# Substitutions in a nanobody modelled against an oxidoreductase domain

The starting design was a 117-residue nanobody, modelled against a strand of its target and the neighbouring helices. The target was an oxidoreductase FAD/NAD(P)-binding domain-containing protein. All structures were predicted, and the binding outcomes were computed from them rather than measured.

Target: MWAEGPYGALTAQRRSRGKVLLVAGGVGITPMRALFETLPGASGDITLLYRANTTQDLALWGELAKIAEERGARLMYAVNSPDGERPDISAESLQRKIPDVDRHDVFMCGPPGFAQSVYEALRGAGVPARRIHHESFEM

Starting design: QLQLVESGGGLVQAGGSLRLSCTASGSIYDAGWFRQGPGKEREFVAYINWNGGRTYYADSVKGRFTISRDNAKNTLYLQMNSLKSEDTAVYYCAALDDGGELGYLVWGKGTRVTVSS

Computed backbone of the complex, before any changes:
């Protein structure tokens, strides 16, 4: 049993039909890491996409990697574009990298610009709006 | 799919040196070494970016360990000098499998290092 909250609808029974994609940027990694560590799921059911901004995030990288291995979860990073101005995440890259991306329940937390960009890419990749849950707060 | 295999672990006396290798089945991008001691959480050891221009180390190994890479051989290295008993752990390499927009973090099965007093 696990606590009710914004993510309380994601139980093992409710998730047996689909997979979960957690999307984190900036301080949004804090709640997403908690879900990454605690959400019920079998190996391969949970993917975390994290936009890490600097090398100072490396200690968290180690913690996330450990969680991923212990749970059989996938850890994916948004890599900056070659010009370094911003990471653009396309519908095509989501479809290529995340099998059946359109069948995932998505939980997002991060800066509004990042969240909006990922939201649009997920919609373009075929994820219905009702499956995308996000907290677009000023961070 | 990308696979990583560590080698070079073994038994070494305190003060000694050991060199770990991590050979990938294909191209690797940003990469690092991690370790897990007996009864402890897995912890970060060292990081190197895709072209080798940036490195970062955990405070506990700074000055003693050196991470490097040979992209022509898809291989990551960890030179460990002045080893201490607290360096005893299973060492894992990890790497991103893509330098584009999105990359998965992939890790190896680990190699054991034992530092005896």
């Amino acid at each position: 049993m696990w606590a009710e909250g914004p993510y309380g609808a994601l139980t093992a029974q409710r998730r047996s039909r689909g997979k979960v994609l957690l999307v984190a940027g900036g301080v949004g990694i804090t709640p997403m890491r908690a879900l990454f560590e605690t959400l019920p799921g079998a190996s391969g059911d949970i993917t975390l996409l994290y936009r890490a901004n600097t090398t100072q995030d490396l200690a968290l990288w180690g913690e996330l990697a450990k969680i991923a291995e212990e749970r059989g979860a996938r850890l994916m990073y948004a890599v900056n574009s070659p010009d370094g101005e911003r990471p653009d995440i396309s519908a095509e890259s989501l479809q290529r990298k995340i099998p059946d991306v359109d069948r995932h329940d998505v939980f997002m937390c991060g800066p509004p610009g990042f969240a909006q960009s990922v939201y649009e890419a997920l919609r373009g990749a075929g994820v219905p709006a009702r499956r995308i849950h996000h907290e677009s707060f000023e961070m | 799919q990308l696979q990583l295999v560590e080698s070079g672990g073994g038994l070494v006396q305190a003060g000694g040196s050991l060199r770990l290798s991590c050979t990938a089945s294909g191209s690797i991008y940003d990469a690092g070494w991690f370790r897990q001691g007996p009864g402890k959480e897995r912890e970060f050891v060292a990081y190197i970016n895709w072209n080798g221009g940036r490195t970062y180390y955990a405070d506990s190994v700074k000055g003693r360990f050196t991470i490097s890479r040979d992209n022509a051989k898809n291989t990551l290295y960890l030179q460990m000098n002045s080893l201490k008993s607290e360096d005893t752990a299973v060492y894992y390499c990890a790497a991103l499998d893509d330098g584009g927009e999105l990359g998965y973090l992939v890790w190896g099965k680990g190699t054991r290092v034992t530092v005896s007093s």

Numbering is sequential along each chain, not by an antibody scheme, and residues belong to the binder unless marked as the target's.

G103 and L105 formed backbone hydrogen bonds with target Y77 and L75, while L102 sat in a largely hydrophobic pocket that included target L49, M76, I89 and L94. F34 lay against target W61, and F44, Y47 and Y56 gathered around target L58. Salt bridges joined R42 to target E69 and D98 to target K97.

## 1. Positions 51, 101 and 104

The first step changed N to D at position 51, E to P at position 101 and Y to E at position 104. N51 and E101 made little contact, whereas Y104 touched target R74, M76 and K97. Computed binding stayed about level, and the start remained the baseline. P101 gained a backbone hydrogen bond with target V79 and E104 a salt bridge with target R74, perhaps offsetting the lost tyrosine packing.

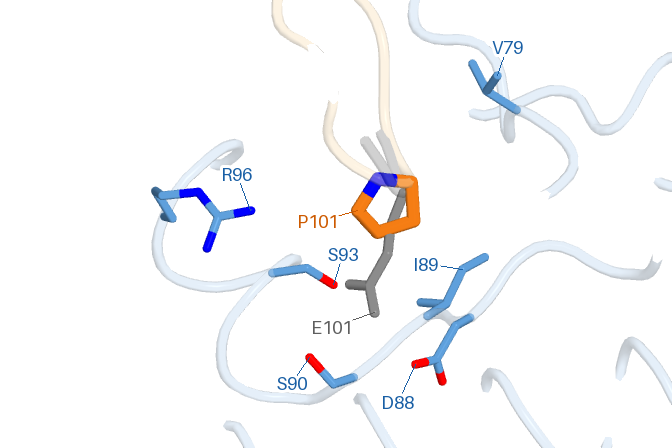
E to P at position 101 near target V79 and D88, with the old side chain gray, the new one orange and target residues blue. These views use one predicted model apiece and draw its polar contacts as dashes; the text follows the consensus of the predictions, so the two can differ.

## 2. Position 49

N to R at position 49 replaced a residue with no steady target contact. The predicted gain was large, and this variant became the baseline. R49 hydrogen-bonded to the backbone of target N80 and lay against target P82, while W50 and N51 gained contacts on the same loop. Arginine's length probably bridged a gap that asparagine could not.

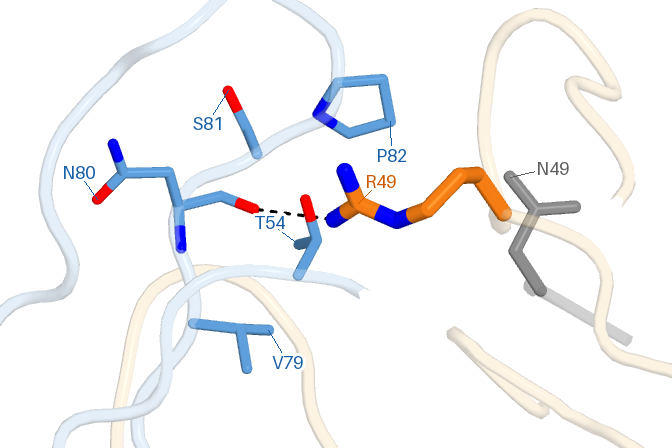
N to R at position 49 beside target N80, S81 and P82.

## 3. Positions 51 and 103

N to D at position 51 accompanied G to S at position 103. N51 had touched target P82, and G103 had bonded to target Y77. The pair ranked lower. The backbone bond survived, but D51 and R49 lost their loop contacts, an effect that could not be assigned to either substitution.

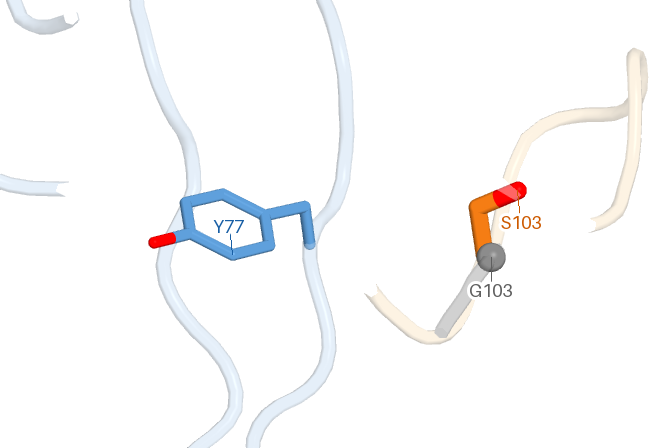
G to S at position 103 beside target Y77.

## 4. Position 103

G to L at position 103 placed a bulky side chain at the backbone pairing with target Y77. Computed binding went down. L103 kept the pairing and reached target V79, but R49 lost target N80 and P82, suggesting that the added bulk shifted the binder.

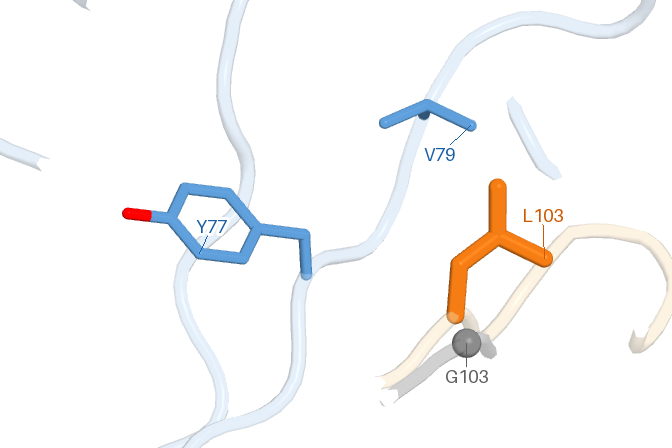
G to L at position 103 with target Y77 and V79.

## 5. Positions 49 and 96

This step combined R to Y at position 49 with L to E at position 96. R49 had held target N80 and P82, and L96 had rested on target Y77. A large predicted loss followed. The binder could not be placed reliably, so no contacts explain it, although burying a charge against an aromatic ring may have been costly.

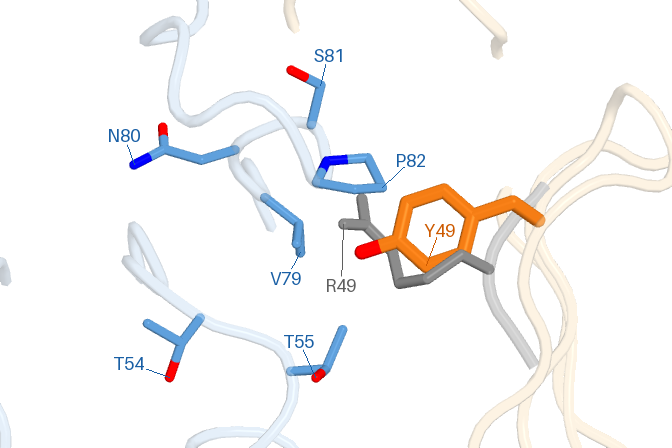
R to Y at position 49, with target N80 and P82.

## 6. Position 49

R to Y at position 49 was then made alone, again replacing the partner of target N80 and P82. It came out behind in the prediction. Tyrosine still touched target P82 but made no bond to target N80, implying that packing alone could not replace arginine. The steeper fall in step 5 therefore probably involved E96.

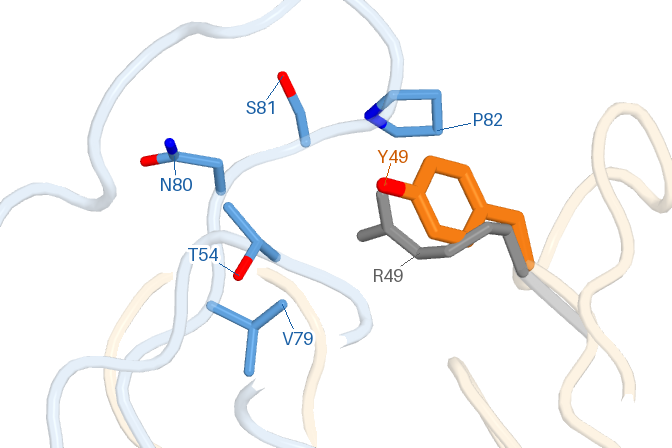
R to Y at position 49 near target N80, S81 and P82.

## 7. Positions 49, 50 and 98

R to Y at position 49 was joined by W to Y at position 50 and D to E at position 98. R49 and W50 had covered target V79 to P82, and D98 had paired with target K97. The variant ranked lower. E98 kept the salt bridge and Y49 touched target T55 and P82, but Y50 found no steady partner, pointing to a poorer fit on the loop.

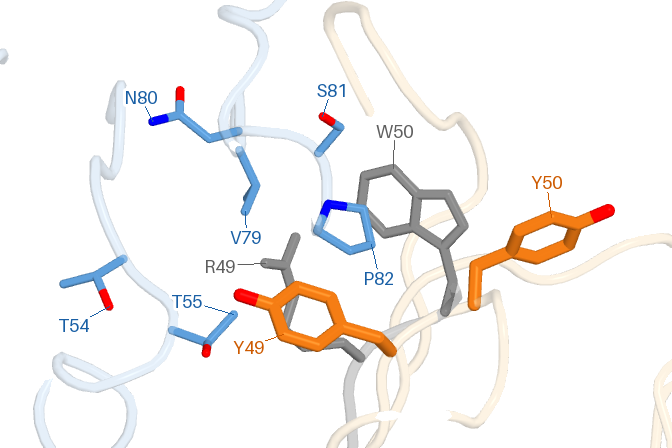
R to Y at position 49 and W to Y at position 50 near target T55 and P82.

## 8. Position 101

E to A at position 101 removed a side chain that bonded to target S93 and R96 but lay near the like charge of target D88. Computed binding was essentially unchanged, and the baseline stood. Alanine only grazed the target, so the lost attraction and repulsion may have cancelled.

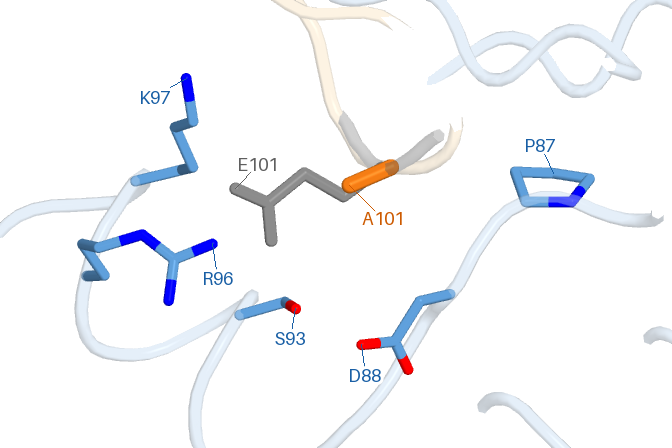
E to A at position 101 with target D88, S93 and R96.

## 9. Positions 56, 102 and 104

The substitutions were Y to W at position 56, L to I at position 102 and Y to P at position 104. Y56 had touched target T55 and L58, L102 the pocket, and Y104 target R74, M76 and K97. Computed binding went down sharply. I102 stayed in the pocket and W56 touched target T55 and P82, but P104 retained only target M76. Proline may have suited this strand-like segment poorly, though its effect was not isolated.

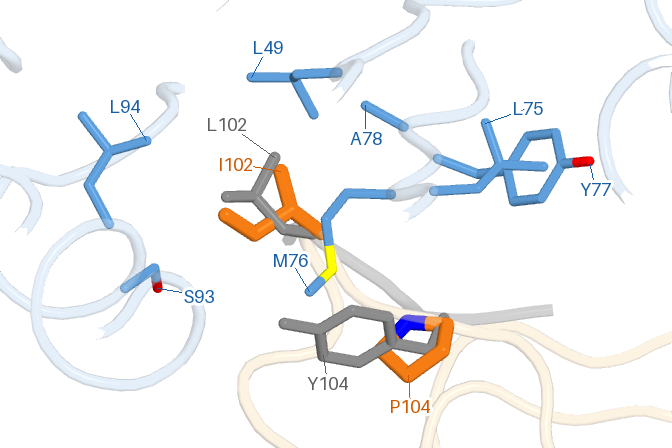
L to I at position 102 and Y to P at position 104 near target L49, M76 and L94.

## 10. Positions 103 and 104

G to E at position 103 and Y to H at position 104 altered the partners of target R74, M76, Y77 and K97. The result was a predicted loss. E103 gained a salt bridge with target R86, but H104 touched only target M76, and W50 and N51 lost loop contacts. These losses apparently outweighed the new charge pair.

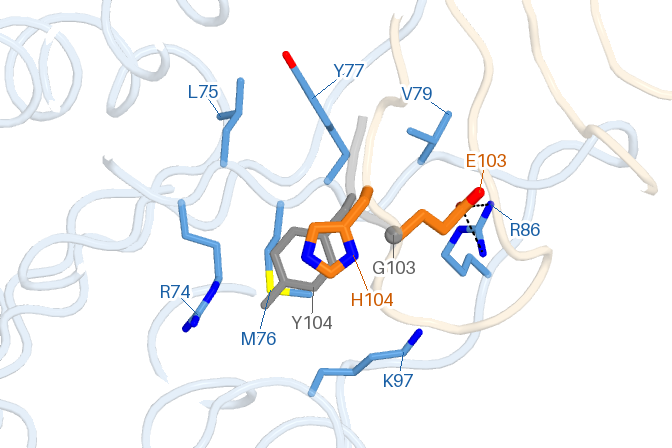
G to E at position 103 and Y to H at position 104 with target R74, M76 and R86.

## 11. Positions 47, 50 and 103

Y to P at position 47, W to L at position 50 and G to D at position 103 came together. Y47 had touched target L58 and W61, W50 the loop around target P82, and G103 target Y77. This variant ranked far lower. D103 kept its backbone bond, but P47 retained only target L58 and L50 only target P82. Losing two aromatic surfaces plausibly contributed.

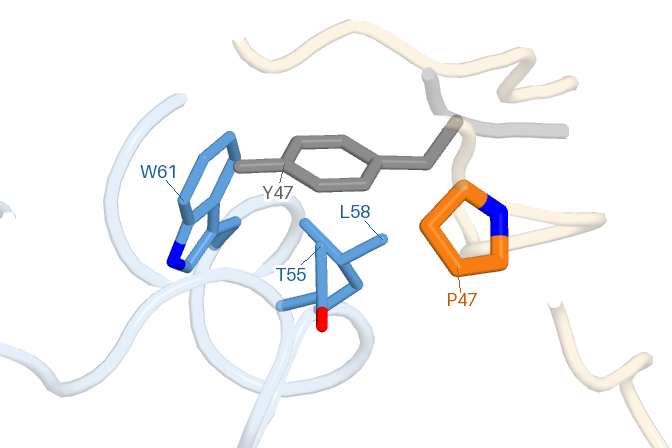
Y to P at position 47 beside target T55, L58 and W61.

## 12. Position 103

G to V at position 103 added a branched side chain opposite target Y77. It fell behind the baseline in the prediction. Like leucine, valine kept the backbone bond and touched target V79 while R49 lost its loop contacts, again suggesting that a side chain here disturbed the fit elsewhere.

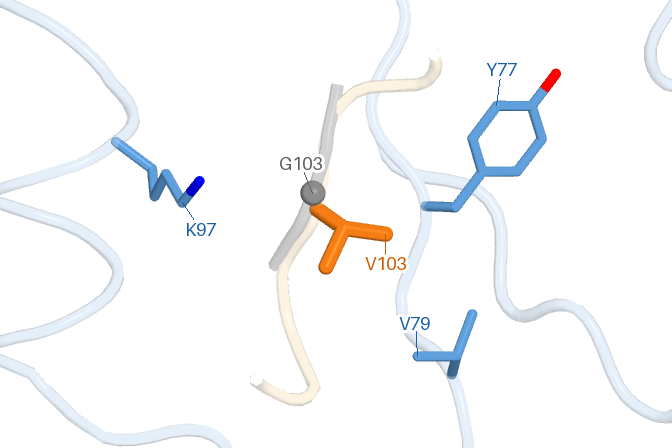
G to V at position 103 with target Y77 and V79.

## 13. Positions 101, 102 and 104

This step changed E to D at position 101, L to I at position 102 and Y to E at position 104. E101 had contacted target D88, S93 and R96, L102 the pocket, and Y104 target R74, M76 and K97. Computed binding went up, and all three were carried forward. D101 kept the bridge to target R96, I102 added target S93, and E104 paired with target R74. That charge pair may have helped, although E104 and I102 had each appeared earlier in combinations without a predicted gain.

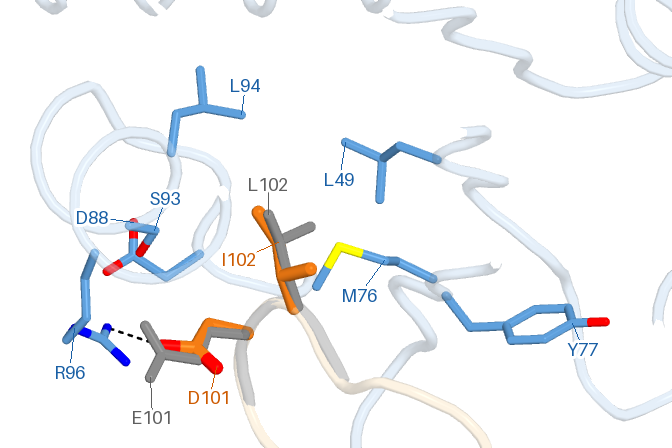
E to D at position 101 and L to I at position 102 near target M76, S93 and R96.

## 14. Positions 101 and 102

D to E at position 101 and I to F at position 102 changed a partner of target R96 and the pocket residue. The pair came out ahead in the prediction and became the baseline. F102 additionally reached target A78 and I98, while E101 bridged to target R96 and K97 despite nearby acidic residues. Fuller occupation of the pocket is a likely reason, but neither substitution was tested alone.

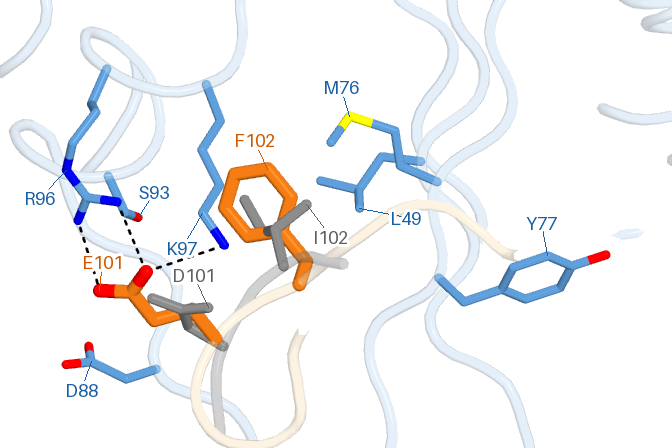
D to E at position 101 and I to F at position 102 with target L49, M76, R96 and K97.

## 15. Positions 30, 56 and 104

D to E at position 30 was combined with Y to R at position 56 and E to R at position 104. D30 had skimmed target T54 and V79, Y56 had touched target T55, and E104 had paired with target R74. The predicted loss was large. E30 met target T54 and R56 bonded to the backbone of target T55, but R104 lost the salt bridge. A positive charge near target R74 was probably unfavourable.

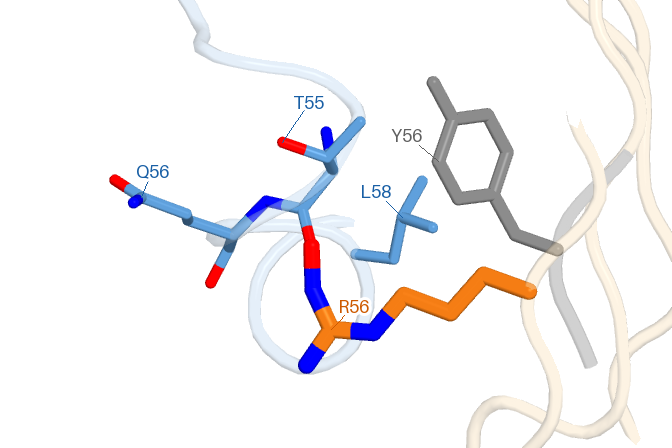
Y to R at position 56 beside target T55, Q56 and L58.

## The final design and the target's preferences

The best design came from step 14 and ranked far above the start, with a confidently predicted interface. It carried N to R at position 49, L to F at position 102 and Y to E at position 104.

Final design: QLQLVESGGGLVQAGGSLRLSCTASGSIYDAGWFRQGPGKEREFVAYIRWNGGRTYYADSVKGRFTISRDNAKNTLYLQMNSLKSEDTAVYYCAALDDGGEFGELVWGKGTRVTVSS

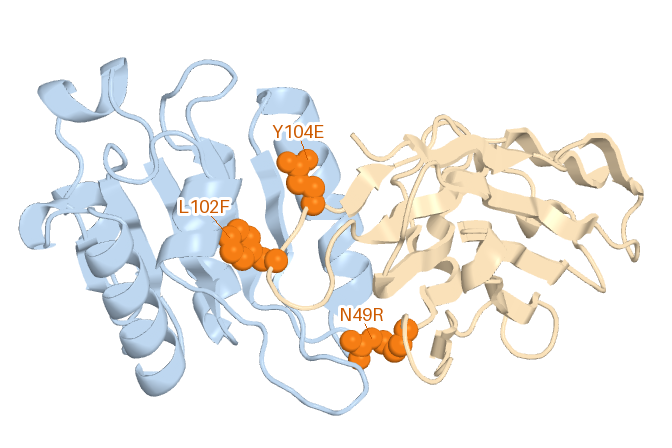
The final complex, with the target pale blue, the binder pale orange and side chains differing from the start as orange spheres.

The predictions favoured arginine at position 49 most clearly, reaching the backbone of target N80 with W50 alongside. In combination with other substitutions, they favoured a large hydrophobic residue at position 102 to fill the pocket and an acidic one at position 104 facing target R74. Glycine was preferred at position 103, pairing with target Y77 through its backbone, whereas position 101 tolerated alanine. The best design also kept aromatic residues against target L58 and W61, and L96 against target Y77.

The predictions disfavoured added side chains at position 103 and tyrosine at position 49. Less certainly, because these changes came in groups, they also weighed against glutamate at position 96, proline at position 47 or 104, and arginine at position 104.